Our target is a DUF3223 domain-containing protein from Xanthomonadaceae. The site we are looking at is a patch of loops, edged by parts of helices and strands, that offers both charged side chains and exposed backbone.

Here is the target: MPAKPLTIGNRDFPRQMDALNFFKEMLGRYRIGERVSPADSADLEALLNRHQDVESKLGCGISHFKVDKDGYAGRCFWVVRTDGTQDDFTYKRCVTGIW

And here is our starting binder, an antibody Fv: VH: QVQLVQSGAEVKKPGSSVKVSCKASGGSSEDDVISWVRQAPGQGLEYLGYITFYLGTARYNQKFKGRVTITADKSTSTAYMELSSLRSEDTAVYYCARNDVSEEIGSLLAYWGQGTMVTVSS VL: DVVMTQSPLSLPVTLGQPASISCRSSQSLDPKSGNNYLYWFQQRPGQSPRRLIYKASNRASGVPDRFSGSGSGTDFTLKISRVEAEDVGVYYCMQNKGDNFTFGQGTKLEIK

Here is the predicted structure of the unmutated complex.
Amino acid sequence: MPAKPLTIGNRDFPRQMDALNFFKEMLGRYRIGERVSPADSADLEALLNRHQDVESKLGCGISHFKVDKDGYAGRCFWVVRTDGTQDDFTYKRCVTGIW
Amino acid sequence: QVQLVQSGAEVKKPGSSVKVSCKASGGSSEDDVISWVRQAPGQGLEYLGYITFYLGTARYNQKFKGRVTITADKSTSTAYMELSSLRSEDTAVYYCARNDVSEEIGSLLAYWGQGTMVTVSS
Amino acid sequence: DVVMTQSPLSLPVTLGQPASISCRSSQSLDPKSGNNYLYWFQQRPGQSPRRLIYKASNRASGVPDRFSGSGSGTDFTLKISRVEAEDVGVYYCMQNKGDNFTFGQGTKLEIK
């Protein structure tokens, strides 16, 4: 079976691995605690809408995204909500659909 | 002291559109969240949607999806709410409200504009 | 949508007496963070709404300490320990659990 294309927001990826690499490289462009740019945020919002628990992650609305510690030795994306609350999410599971 | 100044009252015919402005005196922050709420005469409060200055994108109450457009102009510290296809039941005072960015949690709807009366009548 | 139900809808009070307003939600407003998704607003006659309480129990800046909020889950209460003349108006609760905020019907507080 040939690899299936994957579309996230306005971006078409020939393979799932291309999407994984895209968000891995995006994550690596930011320092811990740094706010994600509005342009990159459009891709993250599209990605987050693929999350199994998207309603819970979005909550009362998105203020911005940031990169921060994941509570272990790694880093991840965070959604910061309009009321100041926040939650983390993994780009890998949002891409793969495997929860 | 934060003040939100809204545009003046409007009288509109059914089927037309209205655009209400909301300007933050003293400027704006990229962390500002502007919410829109309306109140029909003698009635309670109804949420319309919000916009963030940082992202410039809006989200809407599903009841108004397709009729409400919320935008922001960061350079003028102004948010706008446009309601199209007006009906008599859209007659209401329209408020904007802003978060308090100094609050860590629970910042929403901290400061309110003076309200804009929109009357829809034939 | 989360339905917010206030009681009473009309609350006549003698000056100096305490007042209590109930707000009940159709879904739990308990967040994982421990801060409830519940706000209280006051609207004096002819004025814009004013935020009194955020996250169920936190008084907004400039709100007198005679106002207090409490509750969790689906049941919330706004209390005024001693009603003053400037407290006349309509009080609303609001939930922000999702992105479709909803308000209670309002409670009109009047002085007898």

Every structure and outcome you will meet is computed, and none is measured. Numbering runs sequentially along each chain. Each variant is built on the best design so far, the template, and judged against it.

We begin with heavy p.Asp31Trp + heavy p.Tyr50Asn + light p.Lys55Asn. Computed binding goes down. In the template, heavy Asp31 and light Lys55 form salt bridges with target Arg35 and Asp83 respectively, while heavy Tyr50 hydrogen-bonds to the backbone of target Ile62. The variant has no reliable placement, and we cannot single out one replacement.

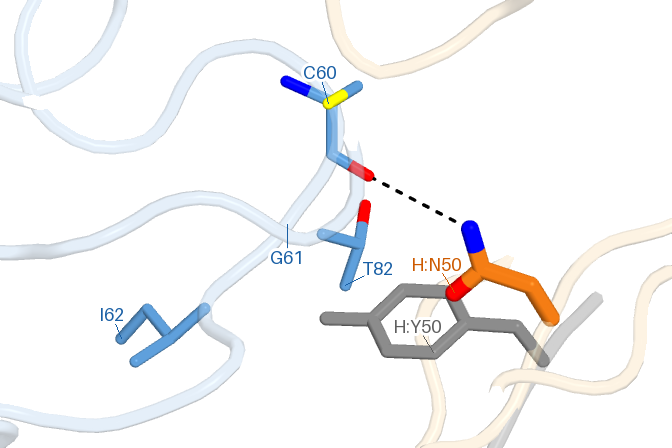
Heavy p.Tyr50Asn is shown with the old side chain gray, the new one orange, and target Cys60, Gly61, Ile62 and Thr82 blue. The close-ups each come from a single predicted structure, whose polar contacts are dashed; some don't hold up in repeat predictions, and the text doesn't count them.

Next comes heavy p.Val101Leu, in CDR-H3, which is predicted to improve binding. Valine makes no lasting contact, whereas leucine reaches target Asp83. Heavy Asn99 also gains a hydrogen bond to the backbone of target Thr82, and heavy Leu108 meets target Cys60, suggesting that the longer side chain helps seat the loop. This becomes our template.

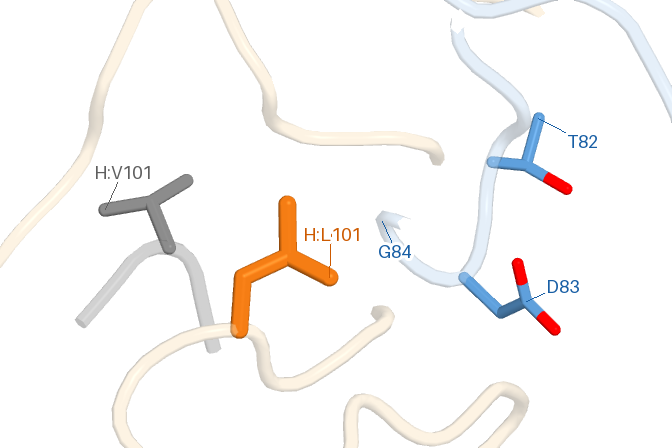
Heavy p.Val101Leu appears with target Thr82, Asp83 and Gly84.

Now take light p.Lys55Thr, in CDR-L2. The calculation disfavors it. Lysine lies against target Asp83 and pairs with its charge; the short, neutral threonine does neither. We keep the lysine.

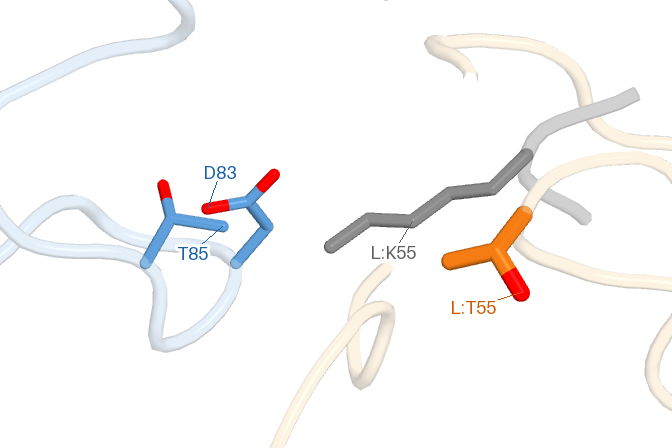
Light p.Lys55Thr is drawn with target Asp83 and Thr85.

What about heavy p.Gly106Ala + heavy p.Leu108Pro + light p.Gly98Lys? This combination is expected to reduce affinity. Alanine rests on target Asp83 and lysine forms a salt bridge with target Glu55, but proline gives up leucine's contacts with target Cys60, Thr82 and Asp83. Heavy Tyr50, heavy Asn99 and light Lys55 lose contacts too. The losses apparently outweigh the gains, and the template stands.

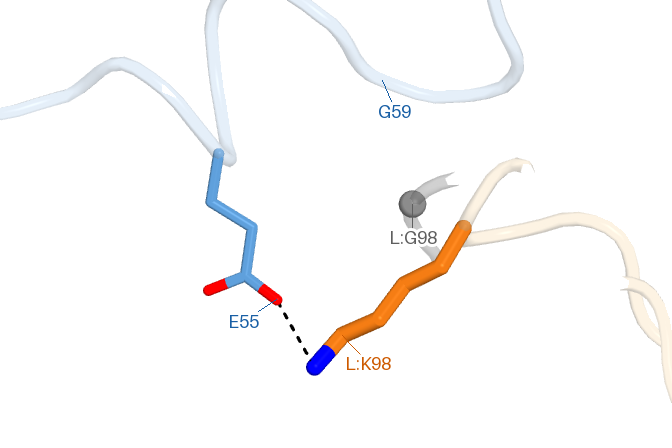
Light p.Gly98Lys appears with target Glu55 and Gly59.

With heavy p.Gly106Tyr, computed binding goes down sharply. Glycine only grazes target Asp83, while tyrosine lies against Asp83 and Gly84. Yet heavy Leu101 and Leu108 lose that aspartate, and heavy Asn99 loses its hydrogen bond. The ring probably displaces its CDR-H3 neighbors, so glycine stays.

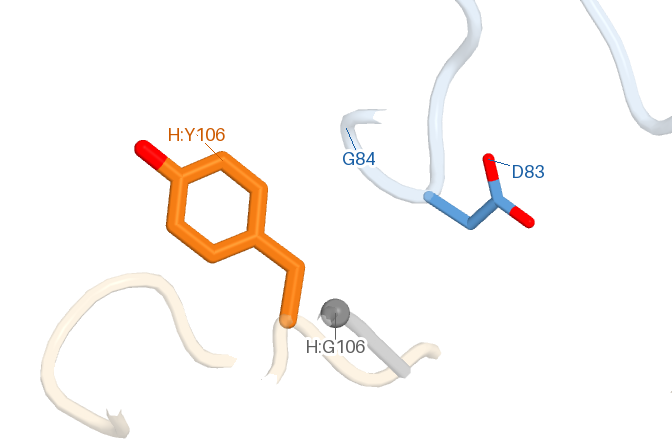
Heavy p.Gly106Tyr is shown with target Asp83 and Gly84.

Consider heavy p.Thr52Ser + heavy p.Thr57Lys + light p.Asn96Ser. By the model, this variant is more likely to bind. In CDR-H2, heavy Ser52 trades threonine's glancing contacts for a hydrogen bond to the backbone of target Ser63. Heavy Lys57, at a previously unengaged position, forms a salt bridge with target Glu45, and heavy Leu55 picks up target His64. Light Ser96, meanwhile, has less contact with target Cys60 than asparagine does. We cannot divide the credit, and all three replacements enter the template.

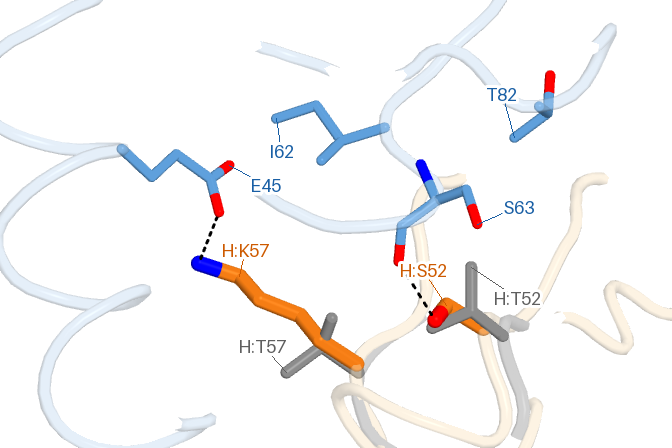
Heavy p.Thr52Ser + heavy p.Thr57Lys are drawn with target Glu45, Ile62, Ser63 and Thr82.

Over in CDR-L1, light p.Asn35His leaves computed binding about the same. Neither residue engages the target consistently, and we retain asparagine.

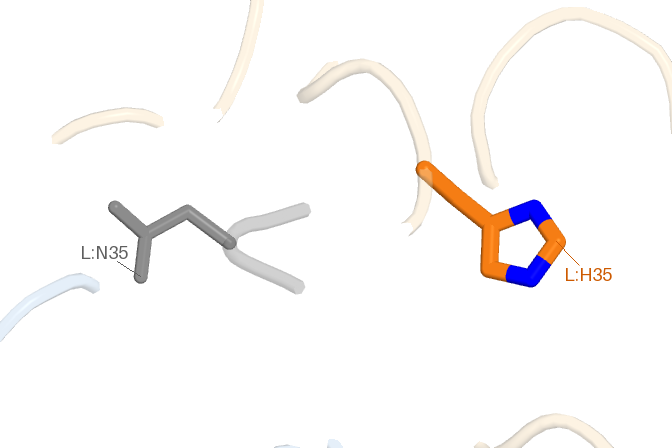
Light p.Asn35His is shown with the old binder laid onto the new pose and no target residue near enough to draw.

Back in CDR-H2, heavy p.Tyr50Phe is predicted to impair binding. The ring still sits against target Gly61 and Thr82, but without the hydroxyl it cannot hydrogen-bond to the backbone of Ile62. Heavy Leu55, Lys57 and Arg59 also lose contacts, which suggests that this bond positions the loop. Tyrosine stays.

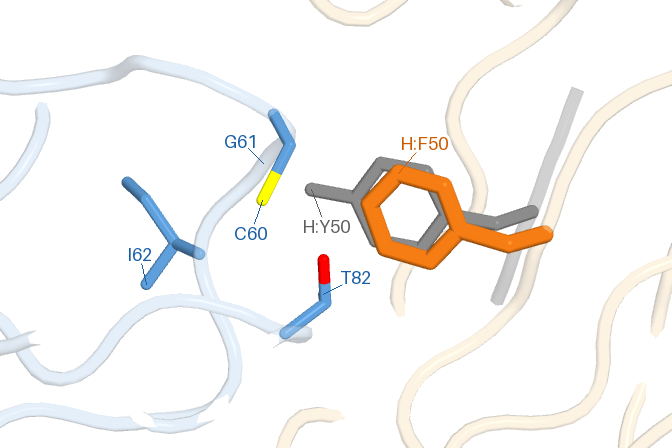
Heavy p.Tyr50Phe appears with target Cys60, Gly61, Ile62 and Thr82.

Try heavy p.Leu101Ile. Expected affinity hardly moves. Both isomers reach target Asp83, and isoleucine's added contact with target Gly84 brings no evident advantage. The template keeps leucine.

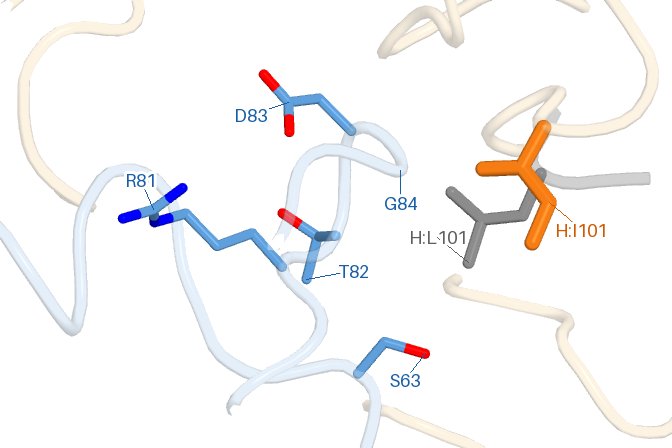
Heavy p.Leu101Ile is drawn with target Ser63, Arg81, Thr82, Asp83 and Gly84.

Now we have heavy p.Leu55Asp + light p.Ser96Asp + light p.Gly98Lys, a variant the calculation strongly disfavors. In the template, heavy Leu55 nestles against target Ser63 and His64, and both light positions skim target Cys60. All three become charged, which could make them costly to bury. Without a trustworthy pose, that remains a guess, and we carry none forward.

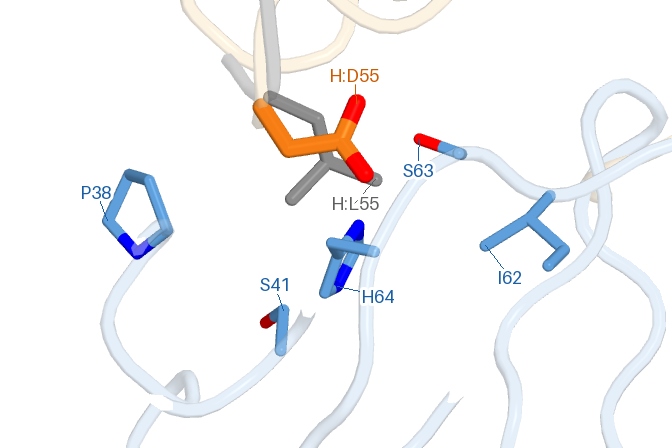
Heavy p.Leu55Asp, laid onto the earlier design's pose, appears with target Pro38, Ser41, Ile62, Ser63 and His64.

In CDR-H1, heavy p.Asp31Asn is about as likely to bind as the template, by the model. A salt bridge with target Arg35 becomes a hydrogen bond, perhaps sufficient because heavy Glu30 already supplies a negative charge. Aspartate remains.

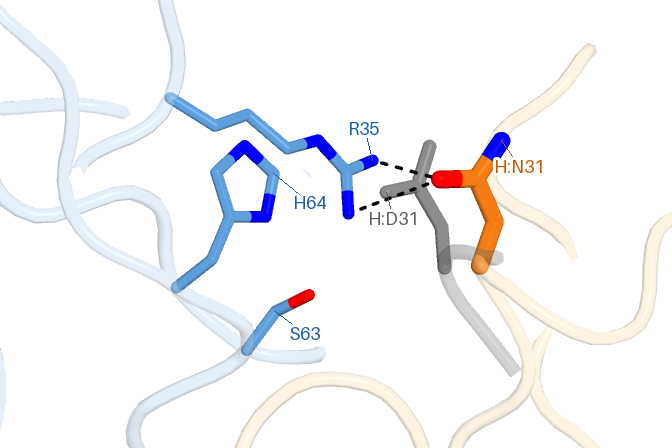
Heavy p.Asp31Asn is shown with target Arg35, Ser63 and His64.

For heavy p.Ser107Gly + light p.Ser33Asn + light p.Phe101Leu, computed binding holds roughly level. Glycine turns a faint contact with target Asp83 into a hydrogen bond between backbones, asparagine brushes target Ser56, and heavy Leu101 gains target Thr82. However, light position 101 lets go of target Cys60. These effects may cancel, and the template is unchanged.

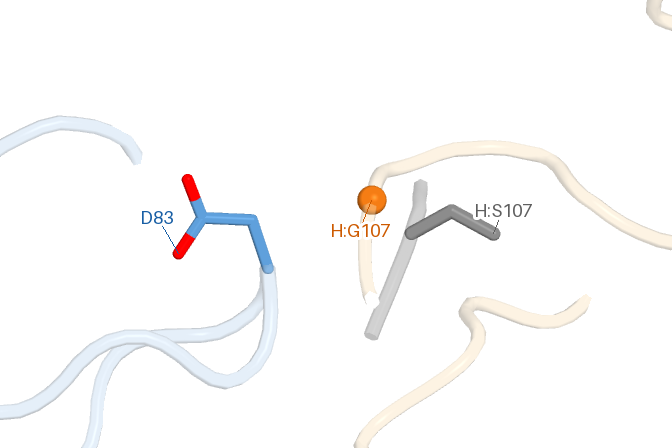
Heavy p.Ser107Gly is drawn with target Asp83.

Turning to CDR-L3, light p.Gly98Met is neither favored nor disfavored by the calculation. Glycine has marginal contact with target Gly59 and Cys60, while methionine extends to Glu55. A nonpolar side chain may gain little beside an acid, and we keep glycine.

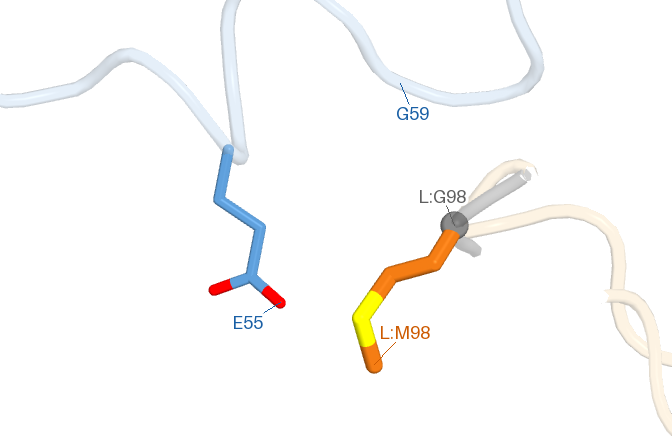
Light p.Gly98Met appears with target Glu55 and Gly59.

And heavy p.Tyr50Trp? It is expected to reduce affinity greatly. Like phenylalanine, tryptophan still covers target Gly61 and Thr82 but misses the bond to Ile62, and heavy Leu55 again loses target His64. Its extra bulk may explain the larger penalty. We stay with tyrosine.

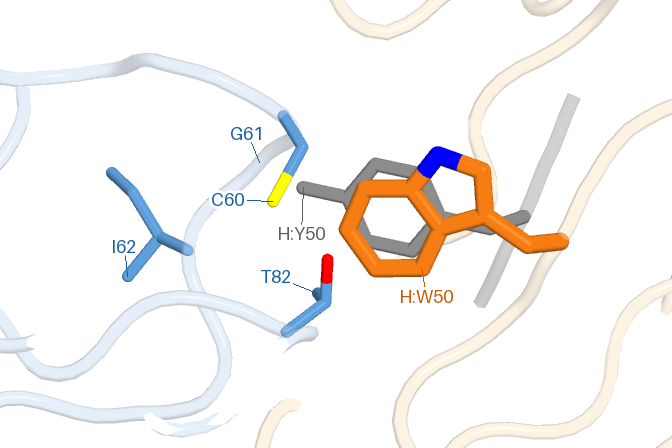
Heavy p.Tyr50Trp is shown with target Cys60, Gly61, Ile62 and Thr82.

With heavy p.Ser107Lys, predicted binding changes little. Where serine just skims target Asp83, lysine leans on Asp83 and Gly84. Its backbone and that of heavy Gly106 both hydrogen-bond to the aspartate's backbone, and heavy Ile105 reaches target Thr85. The contacts do not explain the lack of gain, and serine stays.

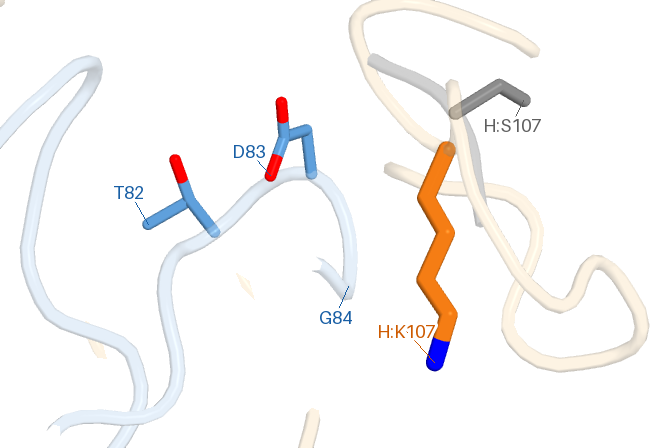
Heavy p.Ser107Lys is drawn with target Thr82, Asp83 and Gly84.

Now consider heavy p.Ser52His. The model finds this variant far less likely to bind. Serine's bond to the backbone of target Ser63 disappears, and histidine instead hydrogen-bonds to target Gln16, with the antibody in a different pose. Presumably the ring cannot fit where serine and threonine do, so we leave it out.

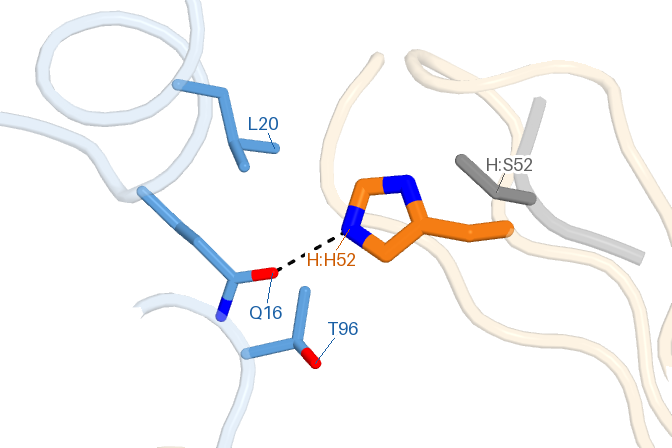
Heavy p.Ser52His appears with target Gln16, Leu20 and Thr96, with the old binder laid onto the new pose.

Our best design therefore carries heavy p.Thr52Ser + heavy p.Thr57Lys + heavy p.Val101Leu + light p.Asn96Ser. It is predicted to bind far better than the starting antibody, and its interface is modelled with confidence.

Here is its sequence: VH: QVQLVQSGAEVKKPGSSVKVSCKASGGSSEDDVISWVRQAPGQGLEYLGYISFYLGKARYNQKFKGRVTITADKSTSTAYMELSSLRSEDTAVYYCARNDLSEEIGSLLAYWGQGTMVTVSS VL: DVVMTQSPLSLPVTLGQPASISCRSSQSLDPKSGNNYLYWFQQRPGQSPRRLIYKASNRASGVPDRFSGSGSGTDFTLKISRVEAEDVGVYYCMQSKGDNFTFGQGTKLEIK

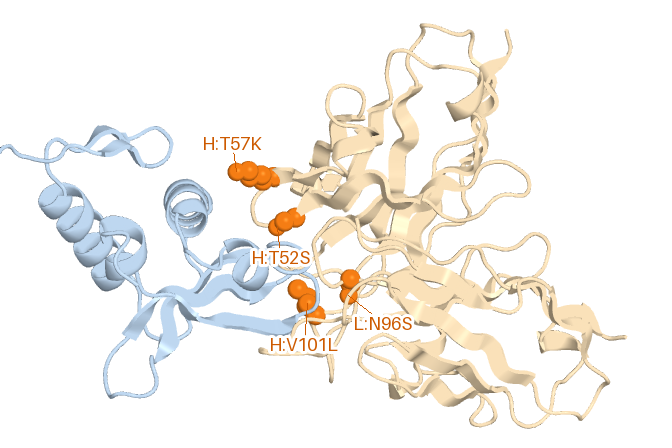
The whole final complex shows the target in pale blue, the binder in pale orange, and side chains that differ from the start as orange spheres.

So what does this target want? The predictions favor a CDR-H2 that hydrogen-bonds to the backbone of target Ile62 and Ser63, using tyrosine at heavy 50 and a small serine at heavy 52. Beside them, heavy Tyr54 and Leu55 supply aromatic and aliphatic packing around target His64. Positive side chains at heavy 57 and 59 face target Glu45, while acids at heavy 30 and 31 face target Arg35, though an amide serves at 31.

Around target Thr82 and Asp83, the predictions favor leucine or isoleucine at heavy 101 and glycine at heavy 106, in a loop that retains heavy Asn99 and Leu108. Lysine is preferred to threonine at light 55, although its salt bridge is not among the final contacts. Light Asp99 and Phe101 complete the interface at target Gly59 and Cys60.

The calculations argue against removing the hydroxyl at heavy 50 or putting rings at heavy 52 and 106. Proline at heavy 108 and aspartate at heavy 55 are also suspect, though seen only in combinations. Extra contacts alone often bring no predicted gain, and the favored designs add theirs while keeping the hydrogen bonds to the backbone around target Ile62 intact.